# Minibinder designs against an archaeal Smr domain-containing protein

Target, an Smr domain-containing protein from an archaeon: MISDLHGFGLFDAIEEIVEILEICVSSREYILLIIHGYRRGQVLKNYFQSKKFLRDMANEGYQLKELKHPNPGASMFKII

Starting binder: SEEEDEEEIVAAIYYYLAYLGGEIRESNSERKRRLLRELFRAFRKAKTVEEMLNAFLDFIEAIDEVEEEDQ

Computed backbone of the complex, before any changes:
Amino acid sequence: MISDLHGFGLFDAIEEIVEILEICVSSREYILLIIHGYRRGQVLKNYFQSKKFLRDMANEGYQLKELKHPNPGASMFKII
Amino acid sequence: SEEEDEEEIVAAIYYYLAYLGGEIRESNSERKRRLLRELFRAFRKAKTVEEMLNAFLDFIEAIDEVEEEDQ
């Protein structure tokens, strides 16, 4: 599943991703590509590429593994 | 497997493009239609899924710039 979060505030982006993760699991789609950008600010990039994001999603019940070499404006995960 | 993961990535790209590409082809924006044609040229030249993914992400950024300029 591909999610374009450009222009979102951090908390809105987190809420959206939790909802998207629920859809991914129910639809049996286990690759998530998050498009967050980096040129107009790096708050989203820094969060989605952090260990905190992985811990936060684990606390929501989602185990994620980061997949290598995304564009700097995107992050990619496998749902375990 | 890595092959299954790559197949899912490619499927996700084409699934996303089914909605966005249809909208762009019916749009009055020649800039967006040109970007879409350039994307599919890049897909024809891509030798790896990584190359396809990078081309797709560059395309999304370019579309975002066009939309921002039009507002």

All structures and binding changes here were computed, and none was measured.

Design 1. The L57V+E61D variant was evaluated, and the predicted verdict was strongly beneficial. In binder helix 3, V57 kept the leucine's packing against target I35, N71 and A74 and added G73. D61 traded a salt bridge with target R39 for a hydrogen bond to H6. Binder N54 also gained a backbone hydrogen bond to target N71, although binder D64 and E65 lost their bonds to target H6 and R39. The shorter side chains may have let the helix sit closer. Both were carried forward as the running best.

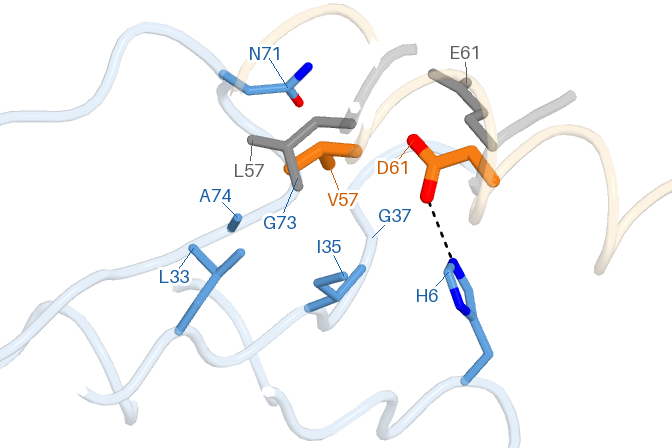
L57V+E61D beside target H6, I35, N71, G73 and A74, with old side chains in gray, new ones in orange and target residues in blue. In every panel, a dashed line is a polar contact in that particular model; the description keeps to bonds found in a majority of the models.

Design 2. Put simply, E8D+D61Y was predicted to make the binder hold the target far less tightly. In helix 1, E8 had lain against target E29, Y30 and I31 and hydrogen-bonded to the backbone of Y30 and I31, while D61 had bonded to target H6. The variant could not be placed reliably, so its contacts were unknown. A bulky tyrosine may not fit beside H6, or the aspartate may have reached poorly. Neither was kept.

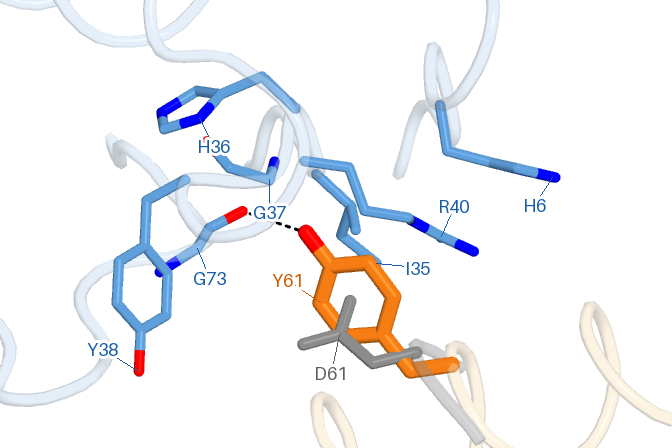
D61Y near target H6, I35, H36, G37 and R40.

Design 3. As for A62D+D64H, the binder ended up binding better in the model. Position 62 had no lasting target contact before or after. D64 had touched target H6 and formed a salt bridge with R40, whereas H64 packed against and hydrogen-bonded to both D4 and H6. Binder E65 took over the bridge to R40. Histidine offers a flat ring that can donate and accept hydrogen bonds, and it probably suited target D4 better than another acid did, though it was not tried alone. The pair entered the running best.

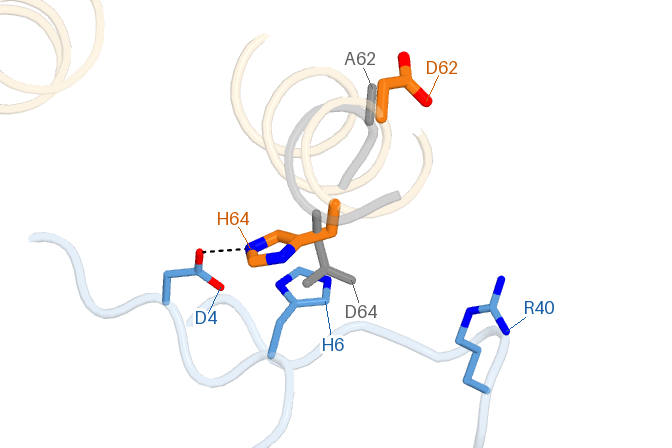
A62D+D64H with target D4, H6 and R40.

Design 4. As a result of I13Y+H64N+E65W, much predicted affinity was lost. Y13 in helix 1 packed against target I2, which the isoleucine had only grazed. N64 kept the hydrogen bonds to target D4 and H6 but no longer packed on D4. W65 lay against target R39 and R40 in place of a salt bridge. The added bulk may have been poor compensation for the histidine ring and the charge pair. The running best was unchanged.

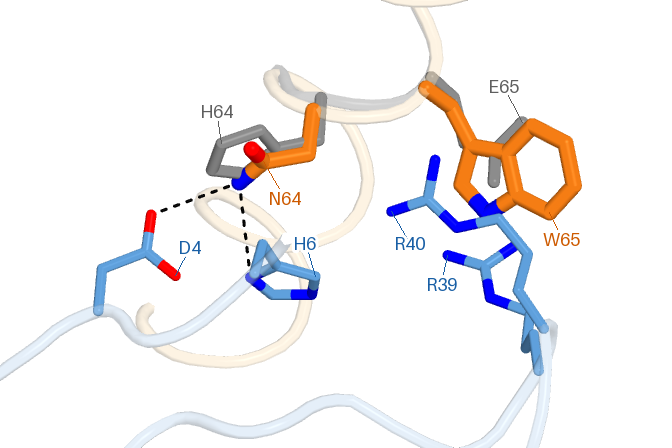
H64N+E65W with target D4, H6, R39 and R40.

Design 5. The predicted effect of I9L+E38R+E50L on binding was detrimental. L9 added target M76 to its contact with I31, L50 settled against the target loop at K68 and P70, and position 38 in helix 2 stayed clear of the target. Elsewhere, binder F56 lost target L33, and binder E8 came close to the like charge of target E29. Those shifts might have outweighed the new packing, but could not be traced to one substitution. The design was dropped.

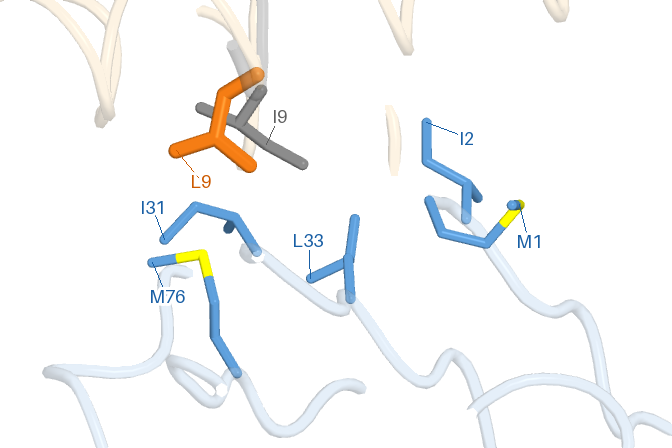
I9L among target M1, I2, I31, L33 and M76.

Design 6. For binding to the target, A12Q+E50Y+E65Y was computed to be detrimental. Q12 in helix 1 kept the alanine's contact with target I2 and added a hydrogen bond to E29. Y50 rested on target P70, and Y65 replaced the salt bridge to target R40 with packing. Binder E8 lost its packing on target E29 and Y30. A polar amide may be a poor neighbor for I2, although either tyrosine could also have been responsible. None was retained.

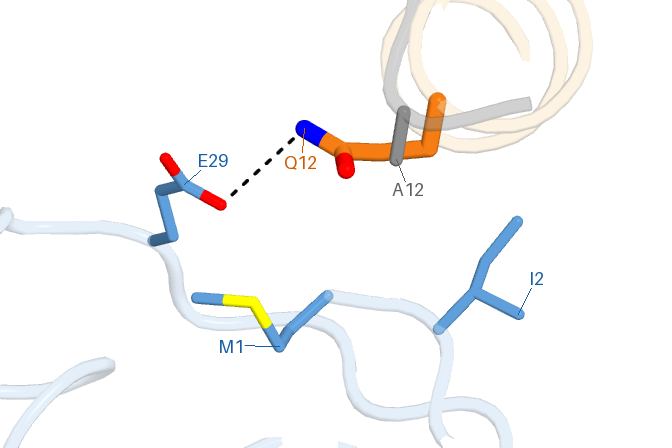
A12Q beside target M1, I2 and E29.

Design 7. The A12M+E50L+L53S variant was evaluated, and the predicted verdict was beneficial. Where alanine had reached only target I2, M12 spread across M1, I2 and I31, plausibly because a long, flexible, nonpolar chain suits these strand residues. L50 packed on target P70, which the glutamate had hardly met. In helix 3, S53 gave up the leucine's contact with target M76 to touch and hydrogen-bond to H69, while binder I9 moved from target I31 to M76. E50L had also been in design 5, so it did not ensure a gain. All three joined the running best.

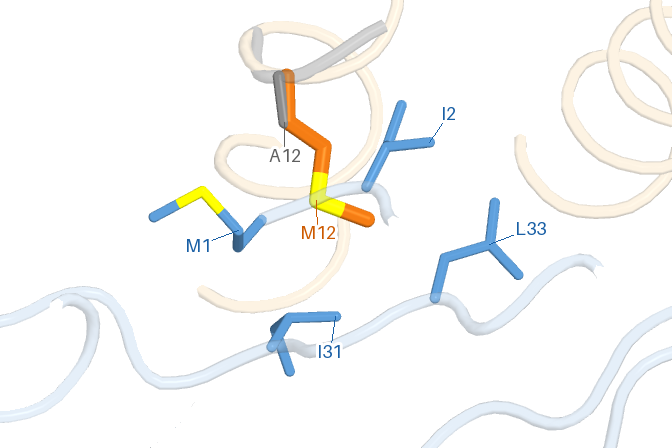
A12M against target M1, I2, I31 and L33.

Design 8. Put simply, E8V+I60V left the binder gripping the target about as before in the model. V8 touched only target I31, giving up the glutamate's backbone hydrogen bonds and its packing on E29 and Y30. V60 still packed on target I35. Either the lost bonds were worth little, or new contacts offset them: binder I9 reached target I31, and binder D62 paired with target R39. The running best stood.

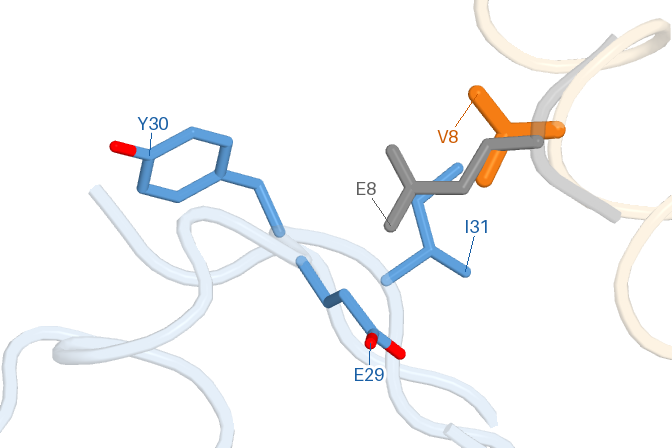
E8V beside target E29, Y30 and I31.

Design 9. As for E8V+I9L+N54S, modelled binding ended up about where it had been. V8 again touched only target I31, and L9 lay on target M76 as the isoleucine had. S54 lost the asparagine's packing on target P70 but preserved the hydrogen bonding to N71, including the backbone bond. A small polar residue therefore seemed sufficient beside this loop. The substitutions were not adopted.

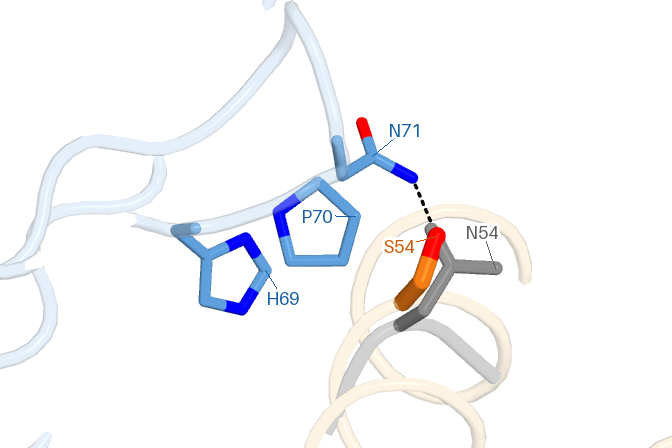
N54S at the target loop of H69, P70 and N71.

Design 10. As a result of M12K+I60L, predicted affinity fell sharply. K12 kept target I2 and formed a salt bridge with E29, but lost M1 and I31. L60 only brushed target D4, H6 and I35, whereas the isoleucine had packed on I35. Binder F56 also lost target L33. Nonpolar packing thus thinned on both helices, and the new charge pair apparently could not replace it. Both substitutions were discarded.

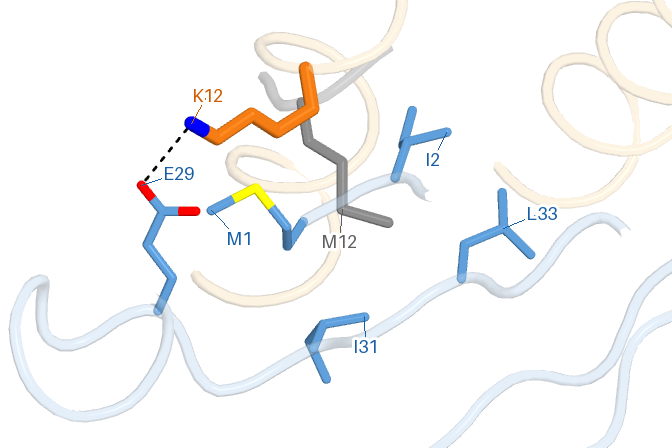
M12K with target M1, I2, E29, I31 and L33.

Design 11. The computed effect of L50V+N54H+D58F on binding was strongly detrimental. V50 still touched target P70, and H54 kept the asparagine's contacts with P70 and N71 while adding packing on N71. F58 in helix 3 also packed on N71, replacing the aspartate's hydrogen bond. Losing that bond and crowding the loop with rings may have hurt, but the contacts changed little for so large a drop. The running best stayed.

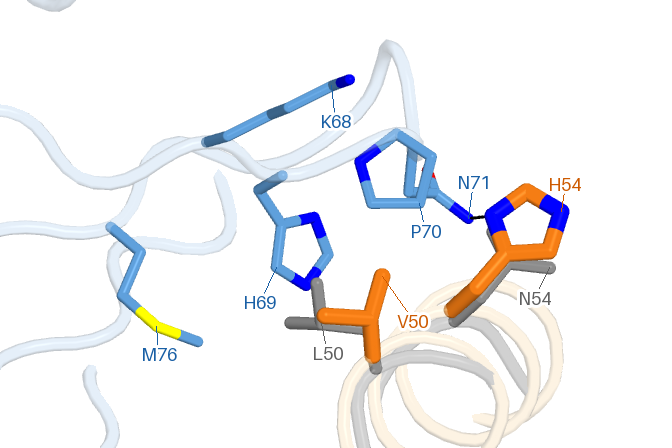
L50V+N54H near target K68, H69, P70, N71 and M76.

Design 12. For binding to the target, Y16Q+V57T+H64Q was predicted to be highly detrimental. In the running best, Y16 of helix 1 covered target I2, V57 sat against target I35, N71 and A74, and H64 engaged target D4 and H6. No dependable placement emerged for the variant. Removing both rings and putting a hydroxyl beside I35 and A74 could have weakened several anchors at once. Nothing was carried forward.

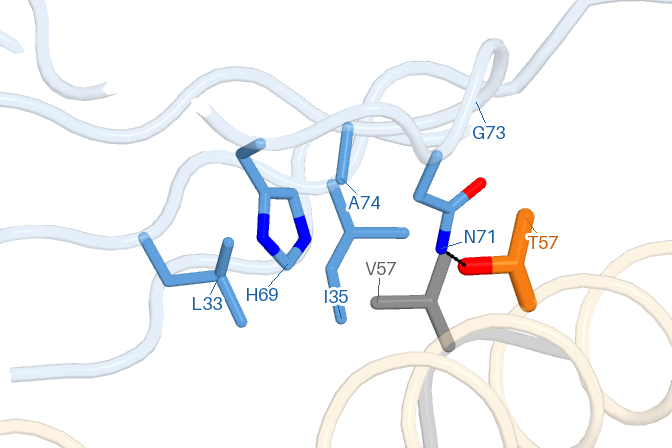
V57T with target L33, I35, H69, N71, G73 and A74.

Design 13. The R34K+E65D variant was evaluated, and the predicted verdict was inconsequential. Position 34 in helix 2 made no sustained contact with the target as either residue. E65 had by now only skimmed target R40, and D65 similarly skimmed R39. Both swaps conserved charge at or beyond the edge of the interface, which probably explains the result. Neither was kept.

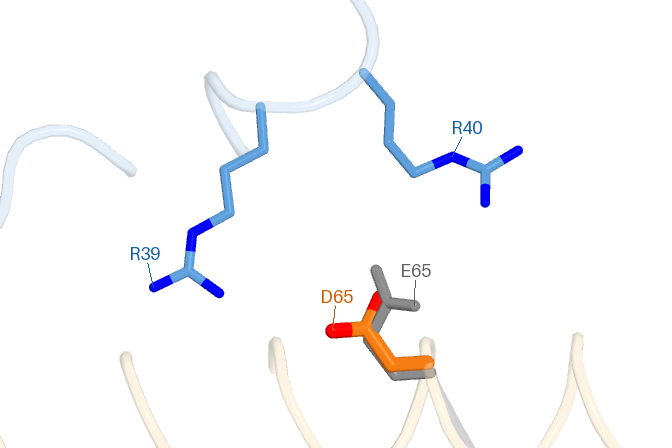
E65D near target R39 and R40.

Design 14. Put simply, I60V+E65D was expected to leave the binder holding on about as tightly as before. V60 maintained the packing on target I35, as in design 8, suggesting that either beta-branched side chain fits there. D65 formed a salt bridge with target R40, which the glutamate had scarcely reached, yet this brought no evident benefit. The running best was unchanged.

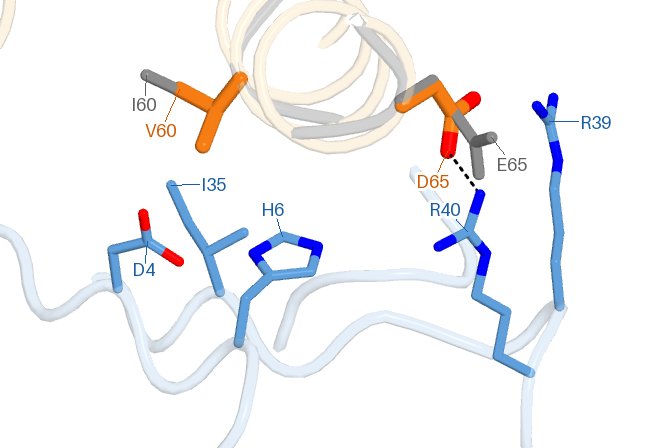
I60V+E65D with target D4, H6, I35, R39 and R40.

Design 15. As for E8V+N54S, the binder ended up binding about equally well in the prediction. As in design 9, V8 retained only target I31, while S54 let go of target P70 and kept its hydrogen bonds to N71. Binder H64 lost its hydrogen bond to target H6 at no apparent net cost, hinting that this bond was not the histidine's main contribution. The pair was not adopted.

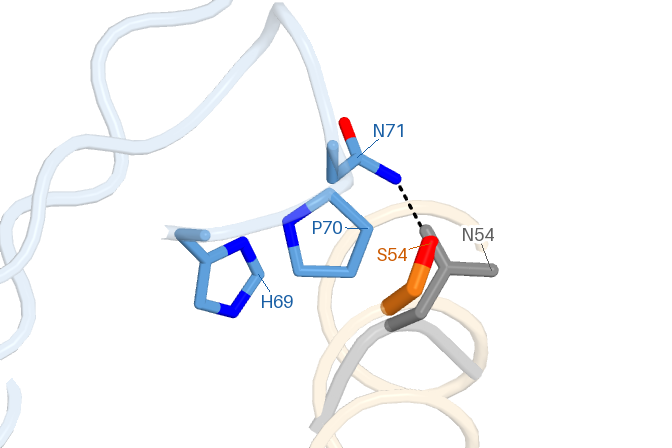
N54S beside target H69, P70 and N71.

Design 16. As a result of V57L+H64Q, a large amount of computed affinity was lost. L57 touched the same target residues as the valine, I35, N71 and A74. However, binder N54 lost its backbone hydrogen bond to N71, and binder F56 came away from target L33 and I35. Q64 held target H6 but lost D4. The backbone bond had appeared with L57V in design 1, so leucine may prop the helix away from the target, though its effect was not separated from that of H64Q. Both were rejected.

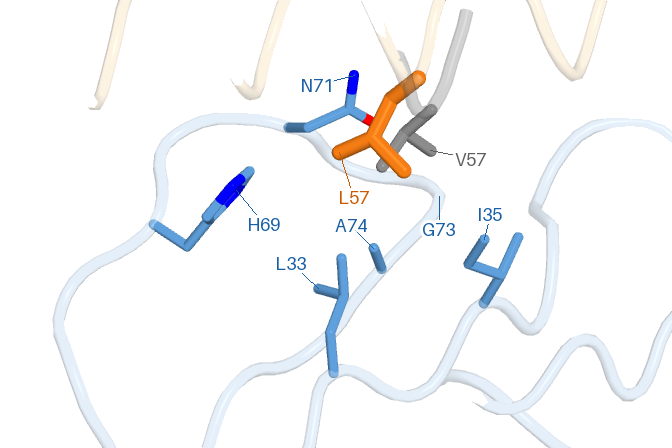
V57L among target L33, I35, H69, N71, G73 and A74.

Design 17. The modelled effect of E8K+D58S on binding was neutral. K8 made only glancing contact with target I31 and lost the glutamate's backbone hydrogen bonds, so position 8 appeared to tolerate even a reversed charge. S58 preserved the hydrogen bond to target N71, suggesting that a small polar group mattered more there than a negative charge. The running best stood.

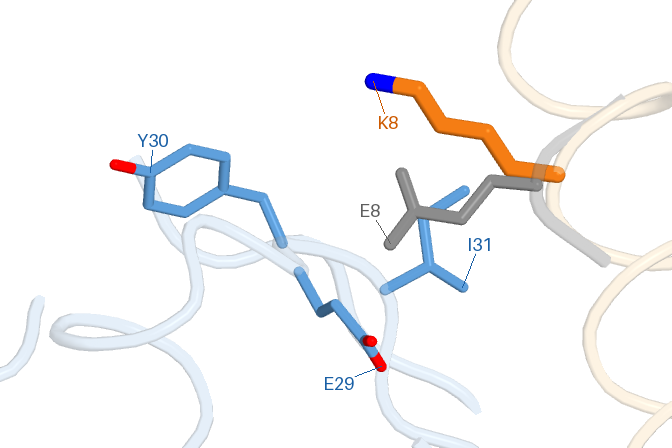
E8K beside target E29, Y30 and I31.

The best overall was design 7, which carried A12M+E50L+L53S+L57V+E61D+A62D+D64H. It had a confidently modelled interface and was predicted to bind far better than the starting binder.

Final binder: SEEEDEEEIVAMIYYYLAYLGGEIRESNSERKRRLLRELFRAFRKAKTVLEMSNAFVDFIDDIHEVEEEDQ

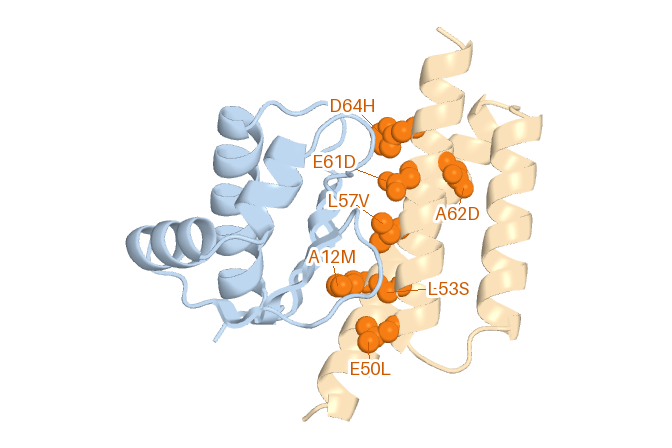
The whole final complex, with the target in pale blue, the binder in pale orange and side chains that differ from the start as orange spheres.

The predictions favored a binder that covers the target's nonpolar strand residues with helices 1 and 3 and places polar groups against the neighboring loops. Because substitutions always came in groups, the preferences at single positions are inferences. On the strands, they pointed to methionine at binder position 12 against target M1, I2 and I31, with binder Y16 and F56 alongside. They also favored compact, beta-branched nonpolar residues against target I35: valine at 57, and isoleucine or valine at 60.

Along the target loop from H69 to N71, the favored binder had leucine at 50 and small hydrogen-bonding residues nearby: serine at 53, asparagine or serine at 54, and aspartate or serine at 58. Around target D4 and H6, it had aspartate at 61 and histidine at 64. Binder position 8 accepted valine or lysine, and extra salt bridges to target R39 or R40 brought no clear predicted gain.

The choices to avoid, each seen in designs predicted to bind worse, were glutamine or lysine at binder position 12, leucine or threonine at 57, leucine at 60, an amide side chain at 64, and aromatic rings at 54, 58, 61 or 65.